# Designing an antibody Fv against a Prosthecobacter Fic family protein

Target, a Fic family protein from Prosthecobacter sp., or possibly one domain of it: MAATDQVGDQVSDQVKALLKCLAKQPLTALACMKKLGLAHRPTFRKNYLQPALDAGLIERTLPDKPNSSLQKYRHSAKP

Starting Fv: VH: EVQLQQSGPELVKPGASVKMSCKASGYTFELYEHHWVKQKPGQGLEWIGYIYALFDEIKYNEKFKGKATLTSDKSSSTAYMELSSLASEDSAVYYCARLIPHRGFDYWGQGTLVTVSA VL: NIMMTQSPSSLAVSAGEKVTMSCKSSQSLFSSDRGKNSLAWYQQKPGQSPKLLIYWASTRNSGVPDRFTGSGSGTDFTLTISSVQAEDLAVYYCHQDLRGYTFGGGTKLEIK

Backbone model:
């Protein structure tokens, strides 16, 4: 099995959409899901949120409070 | 496997231009910033600028404005840098590197040697 | 404009000795928003590209031997090699990307 970008190809469009969603300001998970037209939180977390976090492309605004209802996500390269 | 493959060495005359390439593989090119770094023989590293294809964003070190022009091609996962009006002080190795913001340049190309010779 | 100053500019040690080198920034590299210092260390062996060793001042990148330790915060940072090996012959650079993108001048490590 090749450790290649094939897995990245599957979620690359999802991660692109999330990054564009976060281009102007940090957003909560719910706000991201609404902008992306998603209703299923596990799908959002698995295919959008976690891949972007693991790649370092987005970050939590409250990293010490991972379950906070005030948690937002921001693009690592943006304010 | 993440790789950045740069184009081969260039021997050019003063006043000419050169365009070098940096082809990315193993990741989705436009999701990351691609930076360029100059190193003259026996000297340190100097930041030139970056291109971020997802947002069509380009930034330059003020010192290199007018000298370097950054472009990219998403379909070929390739970043380009053109150096114009070459002079002897432009003789250097030029690296491309992928940035994870605030974590660093985690992958580097092998460098492109540019030699400006009269 | 954040300036980065490394010292010493060069040093030579015997294999097995401990080495420390310094990187100082003109402004704090600590990001209160992120809780991290935007400071990285790179190793450049002769004829090779730079290689990321340490990020966030003290986190080793994947595959980096544990003899390499980054420490410090704010404006003062240190790279330590606990038992230098012949393959550690290189120039070591620090870099900040909190505001702009600035490399230090480098510390050249030679092995006697």
């Amino acid at each position: 099995m090749a450790a290649t970008d094939q897995v990245g190809d599957q979620v690359s469009d999802q991660v692109k959409a999330l990054l564009k969603c976060l281009a102007k300001q940090p957003l909560t998970a719910l706000a991201c899901m609404k902008k992306l037209g998603l209703a299923h939180r596990p799908t959002f977390r698995k295919n959008y949120l976690q891949p972007a976090l693991d790649a370092g492309l987005i970050e939590r605004t409250l990293p010490d409070k991972p379950n906070s209802s005030l948690q937002k996500y921001r693009h690592s390269a943006k304010p | 496997e993440v790789q950045l493959q740069q184009s081969g060495p260039e021997l050019v005359k003063p006043g000419a231009s050169v365009k070098m390439s940096c082809k990315a593989s193993g990741y989705t090119f436009e999701l990351y910033e691609h930076h360029w770094v100059k190193q003259k023989p026996g000297q340190g590293l100097e930041w030139i600028g970056y291109i971020y294809a997802l947002f069509d964003e380009i930034k330059y070190n003020e010192k290199f404005k007018g000298k370097a022009t950054l472009t990219s091609d998403k379909s070929s996962s390739t970043a380009y840098m053109e150096l114009s009006s070459l002079a002897s002080e432009d003789s250097a190795v030029y690296y491309c590197a992928r940035l994870i913001p605030h974590r660093g340049f985690d992958y580097w190309g092998q460098g492109t040697l540019v030699t400006v010779s009269a | 404009n954040i300036m980065m100053t490394q010292s010493p500019s060069s040093l030579a040690v015997s294999a097995g000795e401990k080495v420390t080198m310094s990187c100082k920034s003109s402004q704090s590299l600590f990001s209160s928003d992120r809780g991290k210092n935007s400071l990285a260390w790179y190793q450049q062996k002769p004829g090779q590209s730079p290689k990321l060793l340490i990020y966030w001042a003290s986190t080793r990148n994947s595959g980096v031997p544990d003899r390499f330790t980054g420490s410090g915060s704010g404006t003062d940072f240190t790279l330590t090699i606990s038992s230098v090996q012949a393959e550690d012959l290189a120039v070591y650079y620090c870099h900040q990307d909190l505001r702009g993108y600035t490399f230090g001048g480098g510390t050249k490590l030679e092995i006697k």

Numbering is sequential along each chain. Binder residues are marked heavy or light, and unmarked residues belong to the target. Every complex described here was modeled, and the binding outcomes are predictions from those models, not measurements.

The site joined a helical surface bearing K16, L19 and K20 to strands bearing E59, R74 and H75, along with the loop at G56 and L57 and the tail from S76 to P79. In the starting model, heavy CDR-H1 and CDR-H2 covered the helix, CDR-H3 lay against G56 and the tail, and light CDR-L1 reached the strands.

## The strand edge and the helix face

With light D33A+G35S, predicted affinity was essentially unchanged. Light D33 had hydrogen-bonded to R74 through its backbone, and alanine kept that bond, suggesting that the carboxylate mattered little in this pose. Light position 35 had no steady target contact as either residue. The starting design remained the best design so far.

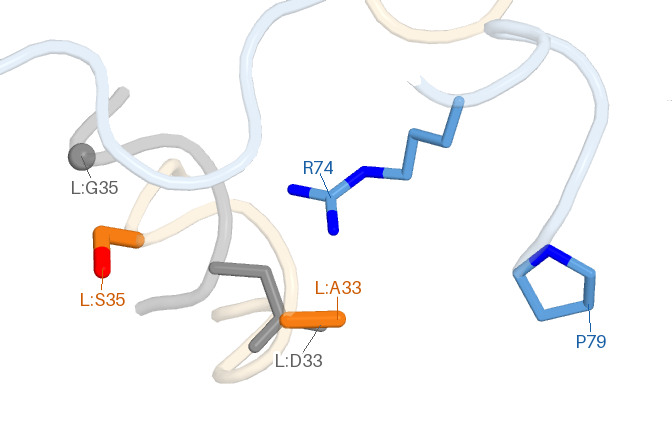
Light D33A+G35S near target R74 and P79, with old side chains in gray, new ones in orange and target residues in blue. In every panel, a dashed line is a polar contact in that particular model; a bond that most other predictions lack is treated as absent in the text.

Heavy Y27H+L54I+F55Q was about as good a predicted binder as the start and was not kept. The Fv adopted a different pose, in which heavy I54 met L19, K20 and H75, whereas leucine had met K16, L19 and K20. Heavy Q55 gave up the ring's packing on K20, A23 and K78, stayed against H75 and hydrogen-bonded to the A23 backbone. Heavy H27 only grazed D9. The new polar contact may have offset the lost packing.

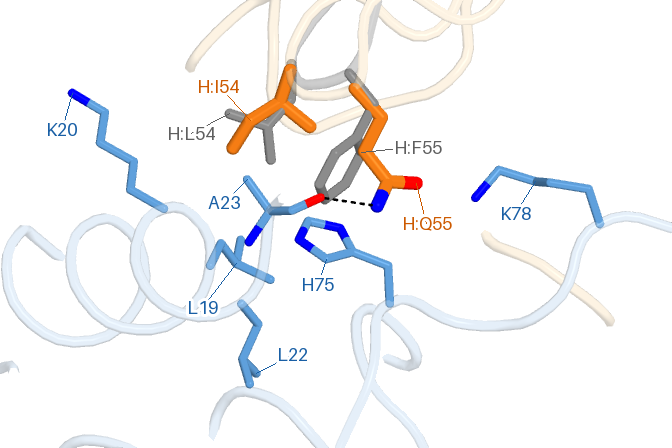
Heavy L54I+F55Q by target L19, K20, A23 and H75, with the old binder overlaid on the new pose.

Heavy G26Y+L54F+I100M was a far poorer predicted binder, and its pose was too uncertain to read contacts from. Heavy L54 had fitted against L19 and the aliphatic stems of K16 and K20, where a rigid ring may be too bulky. The variant also replaced heavy I100, which lay on G56, and heavy G26, which had no steady contact, so the cause was not isolated.

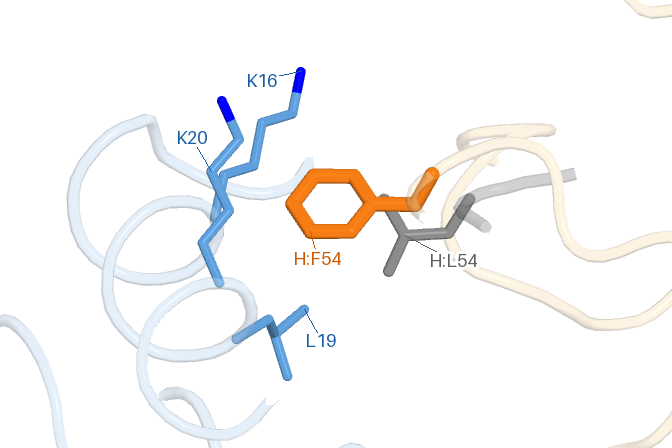
Heavy L54F beside target K16, L19 and K20.

Predicted affinity fell sharply with heavy A53P+F55I. No reliable complex emerged. Heavy F55 had spanned K20, A23, H75 and K78, while heavy A53 had no steady contact. Proline restricts the backbone and could have distorted CDR-H2, but this pair alone could not separate that effect from the loss of the ring.

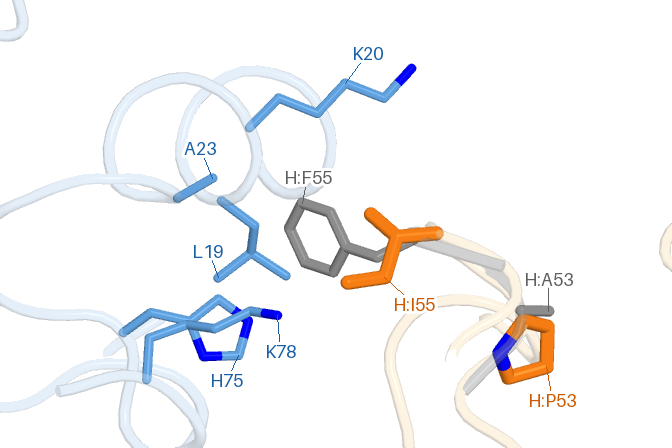
Heavy A53P+F55I overlaid on the earlier pose, near target L19, K20, A23, H75 and K78.

## CDR-H1 and the charged contacts

Heavy T28I+E33P gave lower predicted affinity, with the binder's placement left uncertain. Heavy T28 had rested on S12, and heavy E33 had only brushed A77. Isoleucine removes a hydroxyl next to a polar part of the target, a possible cost, though the proline arrived with it.

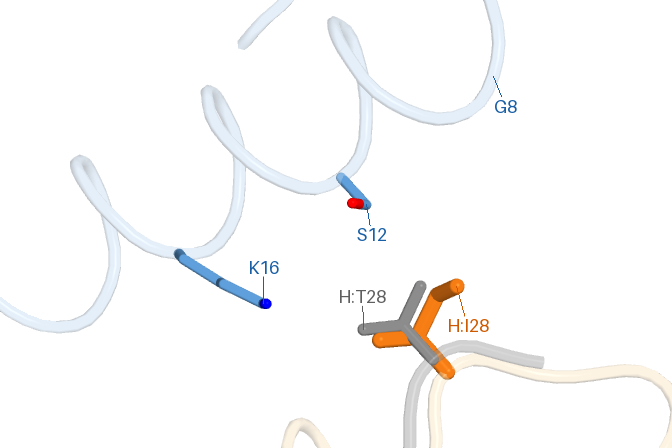
Heavy T28I near target G8, S12 and K16.

Heavy T28R+E30D+R103I was a much poorer predicted binder. No dependable pose was found. Heavy E30 had formed a salt bridge with K16, which the shorter aspartate might struggle to reach, and arginine at heavy 28 would bring positive charge near that lysine. Heavy R103 had made only slight contact with G56.

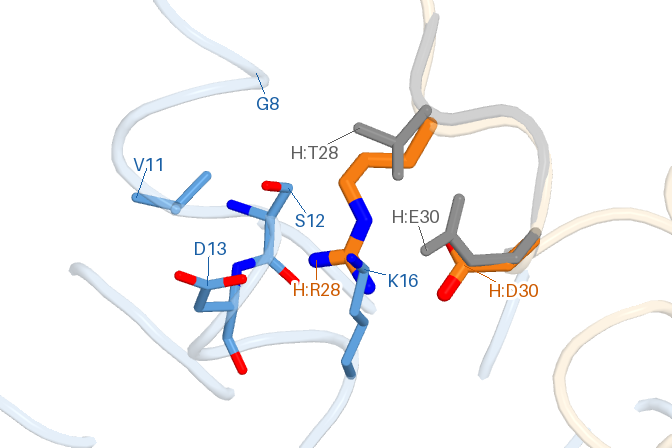
Heavy T28R+E30D overlaid on the earlier pose, near target S12, D13 and K16.

For heavy L54Y + light D33Y, predicted affinity was far lower and the pose was unresolved. A ring again replaced the leucine on K16, L19 and K20, consistent with limited room there. Light D33 had bonded to R74 through its backbone and had tolerated alanine, but tyrosine would need much more space. Either ring could have been responsible.

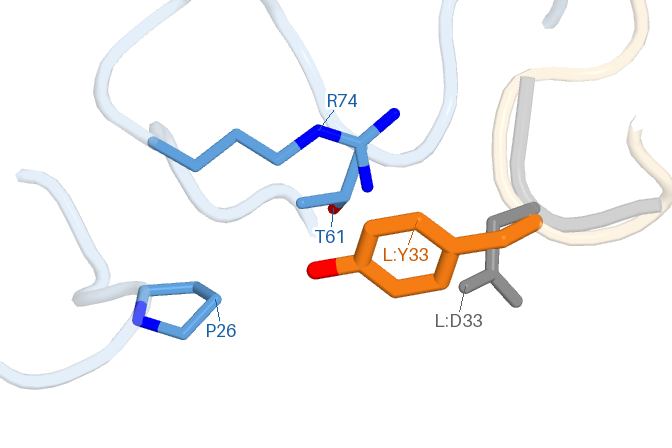
Light D33Y beside target P26, T61 and R74.

Heavy E33K+R103I also made a far poorer predicted binder, without a trustworthy pose. The original residues had only skimmed A77 and G56, respectively, so their contacts did not explain the drop. Reversing one charge and removing another might have disturbed the loops themselves.

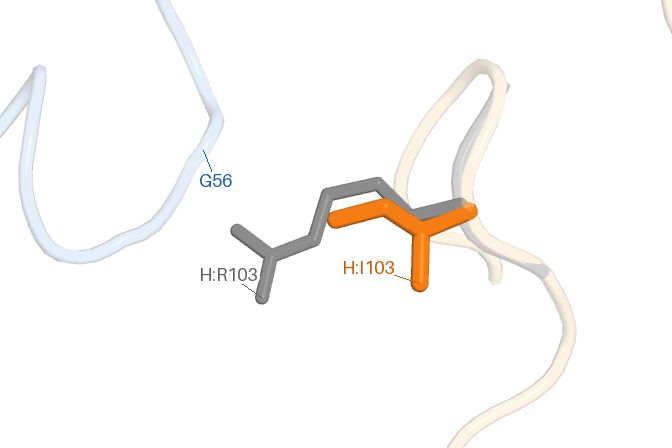
Heavy R103I overlaid on the earlier pose, beside target G56.

With heavy Y27Q+Y32W+H102N, predicted affinity dropped steeply. The model could not place the Fv reliably. Heavy Y32 had packed against L57, and tryptophan may have been too large for that spot. Heavy Y27 had no steady contact and heavy H102 only grazed S76, although either could have helped shape its loop.

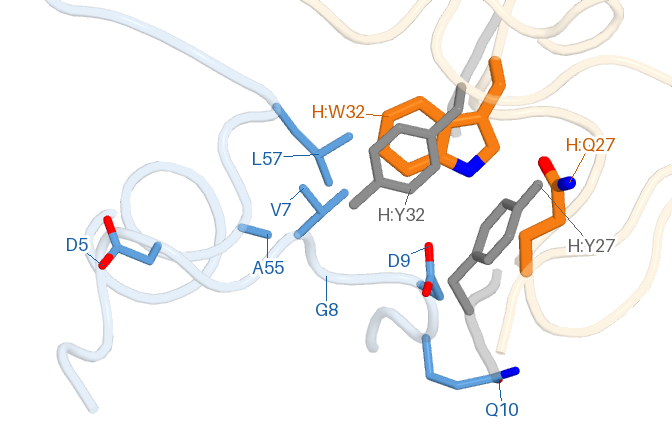
Heavy Y27Q+Y32W near target D9, Q10 and L57.

Heavy E30Q + light R34N was a much poorer predicted binder, with no well-defined complex. The substitutions removed the charges behind the salt bridges from heavy E30 to K16 and from light R34 to E59. Light R34 had also hydrogen-bonded to the S76 backbone. Any relief from its repulsion with R74 apparently failed to make up for these losses.

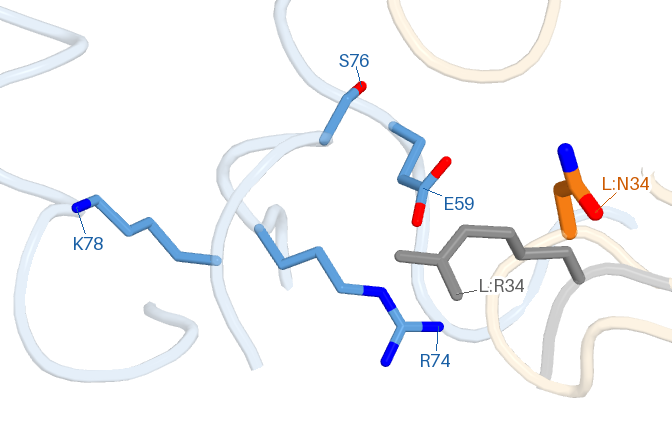
Light R34N overlaid on the earlier pose, near target E59, R74, S76 and K78.

## The target's tail and the surrounding loops

Heavy E33P+F105S raised predicted affinity and became the best design so far. Proline sat against A77, which glutamate had only brushed, a suitable pairing of small nonpolar side chains. Heavy position 105 had no steady contact before or after. As the pose shifted, heavy T28 hydrogen-bonded to S12, heavy Y52 reached K78 and heavy F55 reached L19, while heavy I100 left G56 and heavy P101 left S76 and A77. Since heavy E33P had fared worse alongside heavy T28I, either that isoleucine was harmful or the serine was helpful, or both.

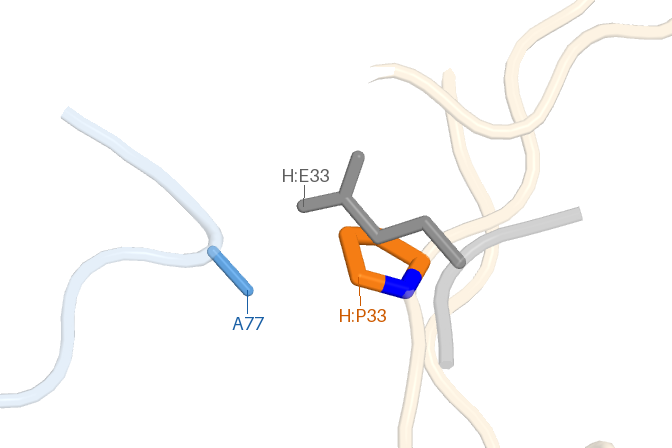
Heavy E33P beside target A77.

On this new background, heavy L54R+F55Y + light D97N was a far poorer predicted binder. Its pose was uncertain. Arginine would put positive charge where leucine had lain against K16, L19 and K20, and tyrosine would add a hydroxyl to a ring already fitted among L19, K20, A23 and H75. Light D97 had been only marginally in contact with P79.

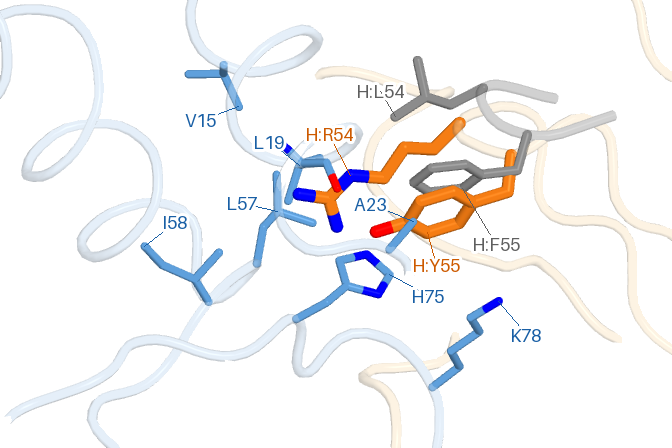
Heavy L54R+F55Y overlaid on the earlier pose, near target L19, A23, H75 and K78.

Predicted affinity was lower for heavy Y32G+Y50W + light Y101L. Glycine gave up the packing of heavy Y32 on L57, and light L101 lost the tyrosine's contact with P79. In a shifted pose, heavy W50, P33 and Y52 gathered on P79, but heavy T28 lost its bond to S12 and heavy L31 left V15 and K16. Extra packing on the tail seemingly did not repay the loosening of CDR-H1.

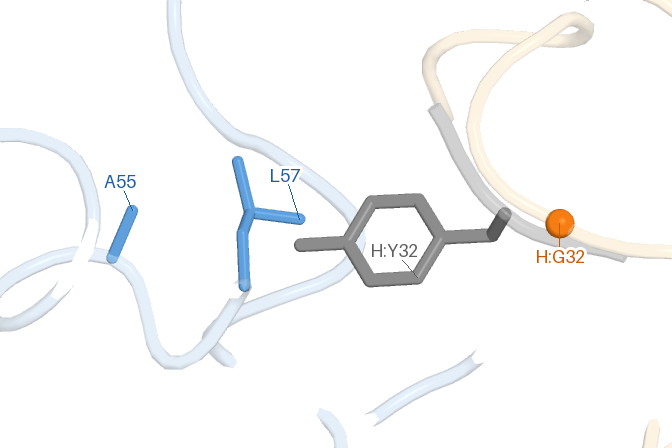
Heavy Y32G near target A55 and L57.

Heavy F55I+G104N + light G35S was a better predicted binder and took over as the best design so far. Isoleucine kept the nonpolar contact with K20 and A23 but not with L19 or H75. Neither of the other new residues touched the target steadily. The pose shifted: light D33 formed a salt bridge with R74, heavy R103 hydrogen-bonded to the G56 backbone, and heavy L31 moved from V15 to V11. The contacts of heavy T28 with S12 and heavy H102 with S76 were lost. No one substitution could be credited, but isoleucine was evidently acceptable here, casting suspicion on heavy A53P in the earlier pair.

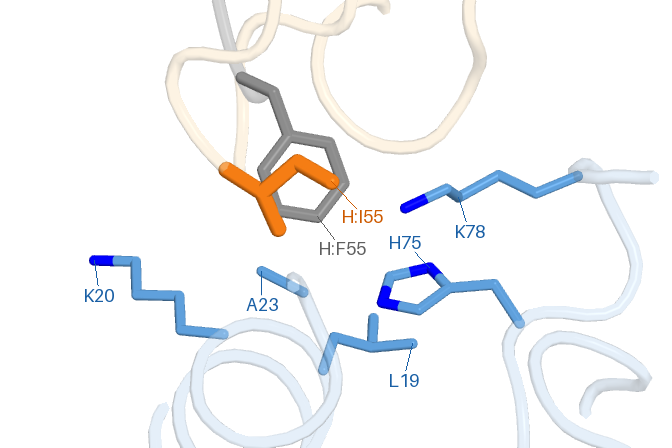
Heavy F55I among target L19, K20, A23, H75 and K78.

## The hydrogen bonds and packing around H75 and L57

Heavy Y32F+Y52W+R103Y gave much lower predicted affinity. Heavy F32 still lay on L57 but lacked the hydroxyl that by now bonded to D9. Heavy W52 spread over A23, H75, A77 and K78 yet lost the tyrosine's hydrogen bond to H75. Heavy Y103 kept S76 but lost both the packing and the bond to G56. The pose shifted, and heavy L54 left K16. New backbone-mediated bonds from heavy T28 to G8 and heavy L31 to H75 apparently could not replace the side-chain bonds.

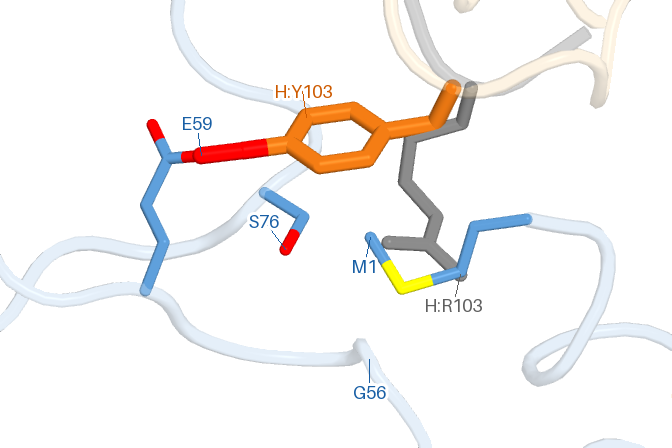
Heavy R103Y near target G56, E59 and S76.

Heavy L31A+I55S + light D33V was a far poorer predicted binder. Heavy A31 kept V11 but no longer reached L57, and heavy S55 only grazed A23 and K78, where isoleucine had packed on K20 and A23. Light V33 traded the salt bridge with R74 for packing and a backbone bond. In the shifted pose, heavy R103 also lost its G56 bond and S76 contact. Reduced nonpolar coverage and the missing charge pair were both plausible causes.

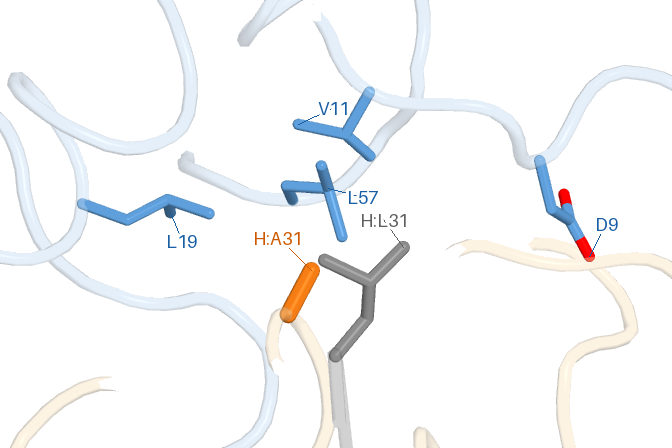
Heavy L31A near target D9, V11, L19 and L57.

With heavy D56E+P101N + light L39D, predicted affinity was higher, and the variant became the best design so far. Heavy N101 settled against S76 and A77, where proline no longer had any steady contact. Heavy 56 and light 39 had no steady target contact before or after. Heavy I100 left A77, and heavy H102 and R103 lost their bonds to the backbones of S76 and G56. Asparagine may have freed CDR-H3 to fit the tail, though the contacts alone did not clearly explain the gain.

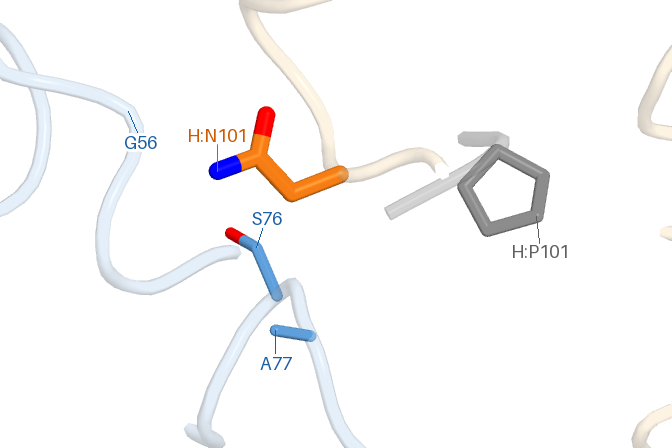
Heavy P101N near target G56, S76 and A77, with the old binder overlaid on the new pose.

## What the target wants from a binder

The best design overall carried heavy E33P+F55I+D56E+P101N+G104N+F105S and light G35S+L39D. It was a far better predicted binder than the start, with a confidently modeled interface.

Final Fv: VH: EVQLQQSGPELVKPGASVKMSCKASGYTFELYPHHWVKQKPGQGLEWIGYIYALIEEIKYNEKFKGKATLTSDKSSSTAYMELSSLASEDSAVYYCARLINHRNSDYWGQGTLVTVSA VL: NIMMTQSPSSLAVSAGEKVTMSCKSSQSLFSSDRSKNSDAWYQQKPGQSPKLLIYWASTRNSGVPDRFTGSGSGTDFTLTISSVQAEDLAVYYCHQDLRGYTFGGGTKLEIK

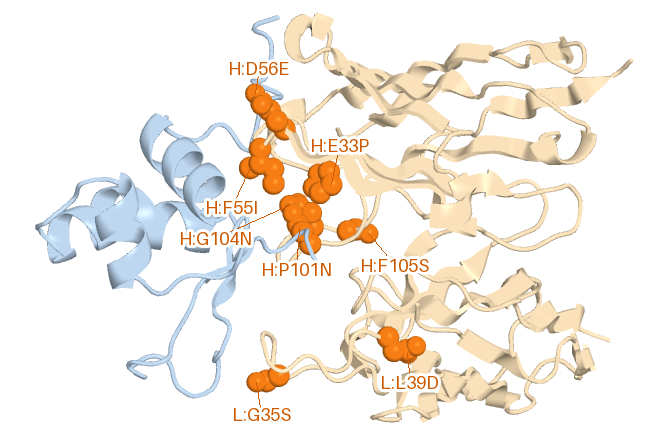
The final complex, with the target in pale blue, the binder in pale orange and side chains that differ from the start as orange spheres.

The predictions favored medium-sized aliphatic side chains on the helix and its neighboring loops: heavy L54 on K16, L19 and K20, heavy I55 on K20, A23, H75 and K78, and heavy L31 on V11 and L57. Compact heavy P33 and N101 covered A77 in the tail, with light Y101 on P79. Tyrosines at heavy 32 and 52 combined packing with hydrogen bonds to D9 and H75, and heavy T28 also bonded to D9.

Around this packing, the models favored complementary charges: heavy E30 with K16, heavy E57 with K78, light D33 with R74 and light R34 with E59. Heavy R103 lay on G56, and every variant that replaced it fared far worse.

The predictions argued against rings or arginine at heavy 54, replacing either heavy-chain tyrosine at 32 or 52, trimming heavy 31 and 55 together, and neutralizing heavy E30 and light R34 together. Because substitutions always came in groups, these preferences are inferences, and each predicted gain also included changes outside the direct interface.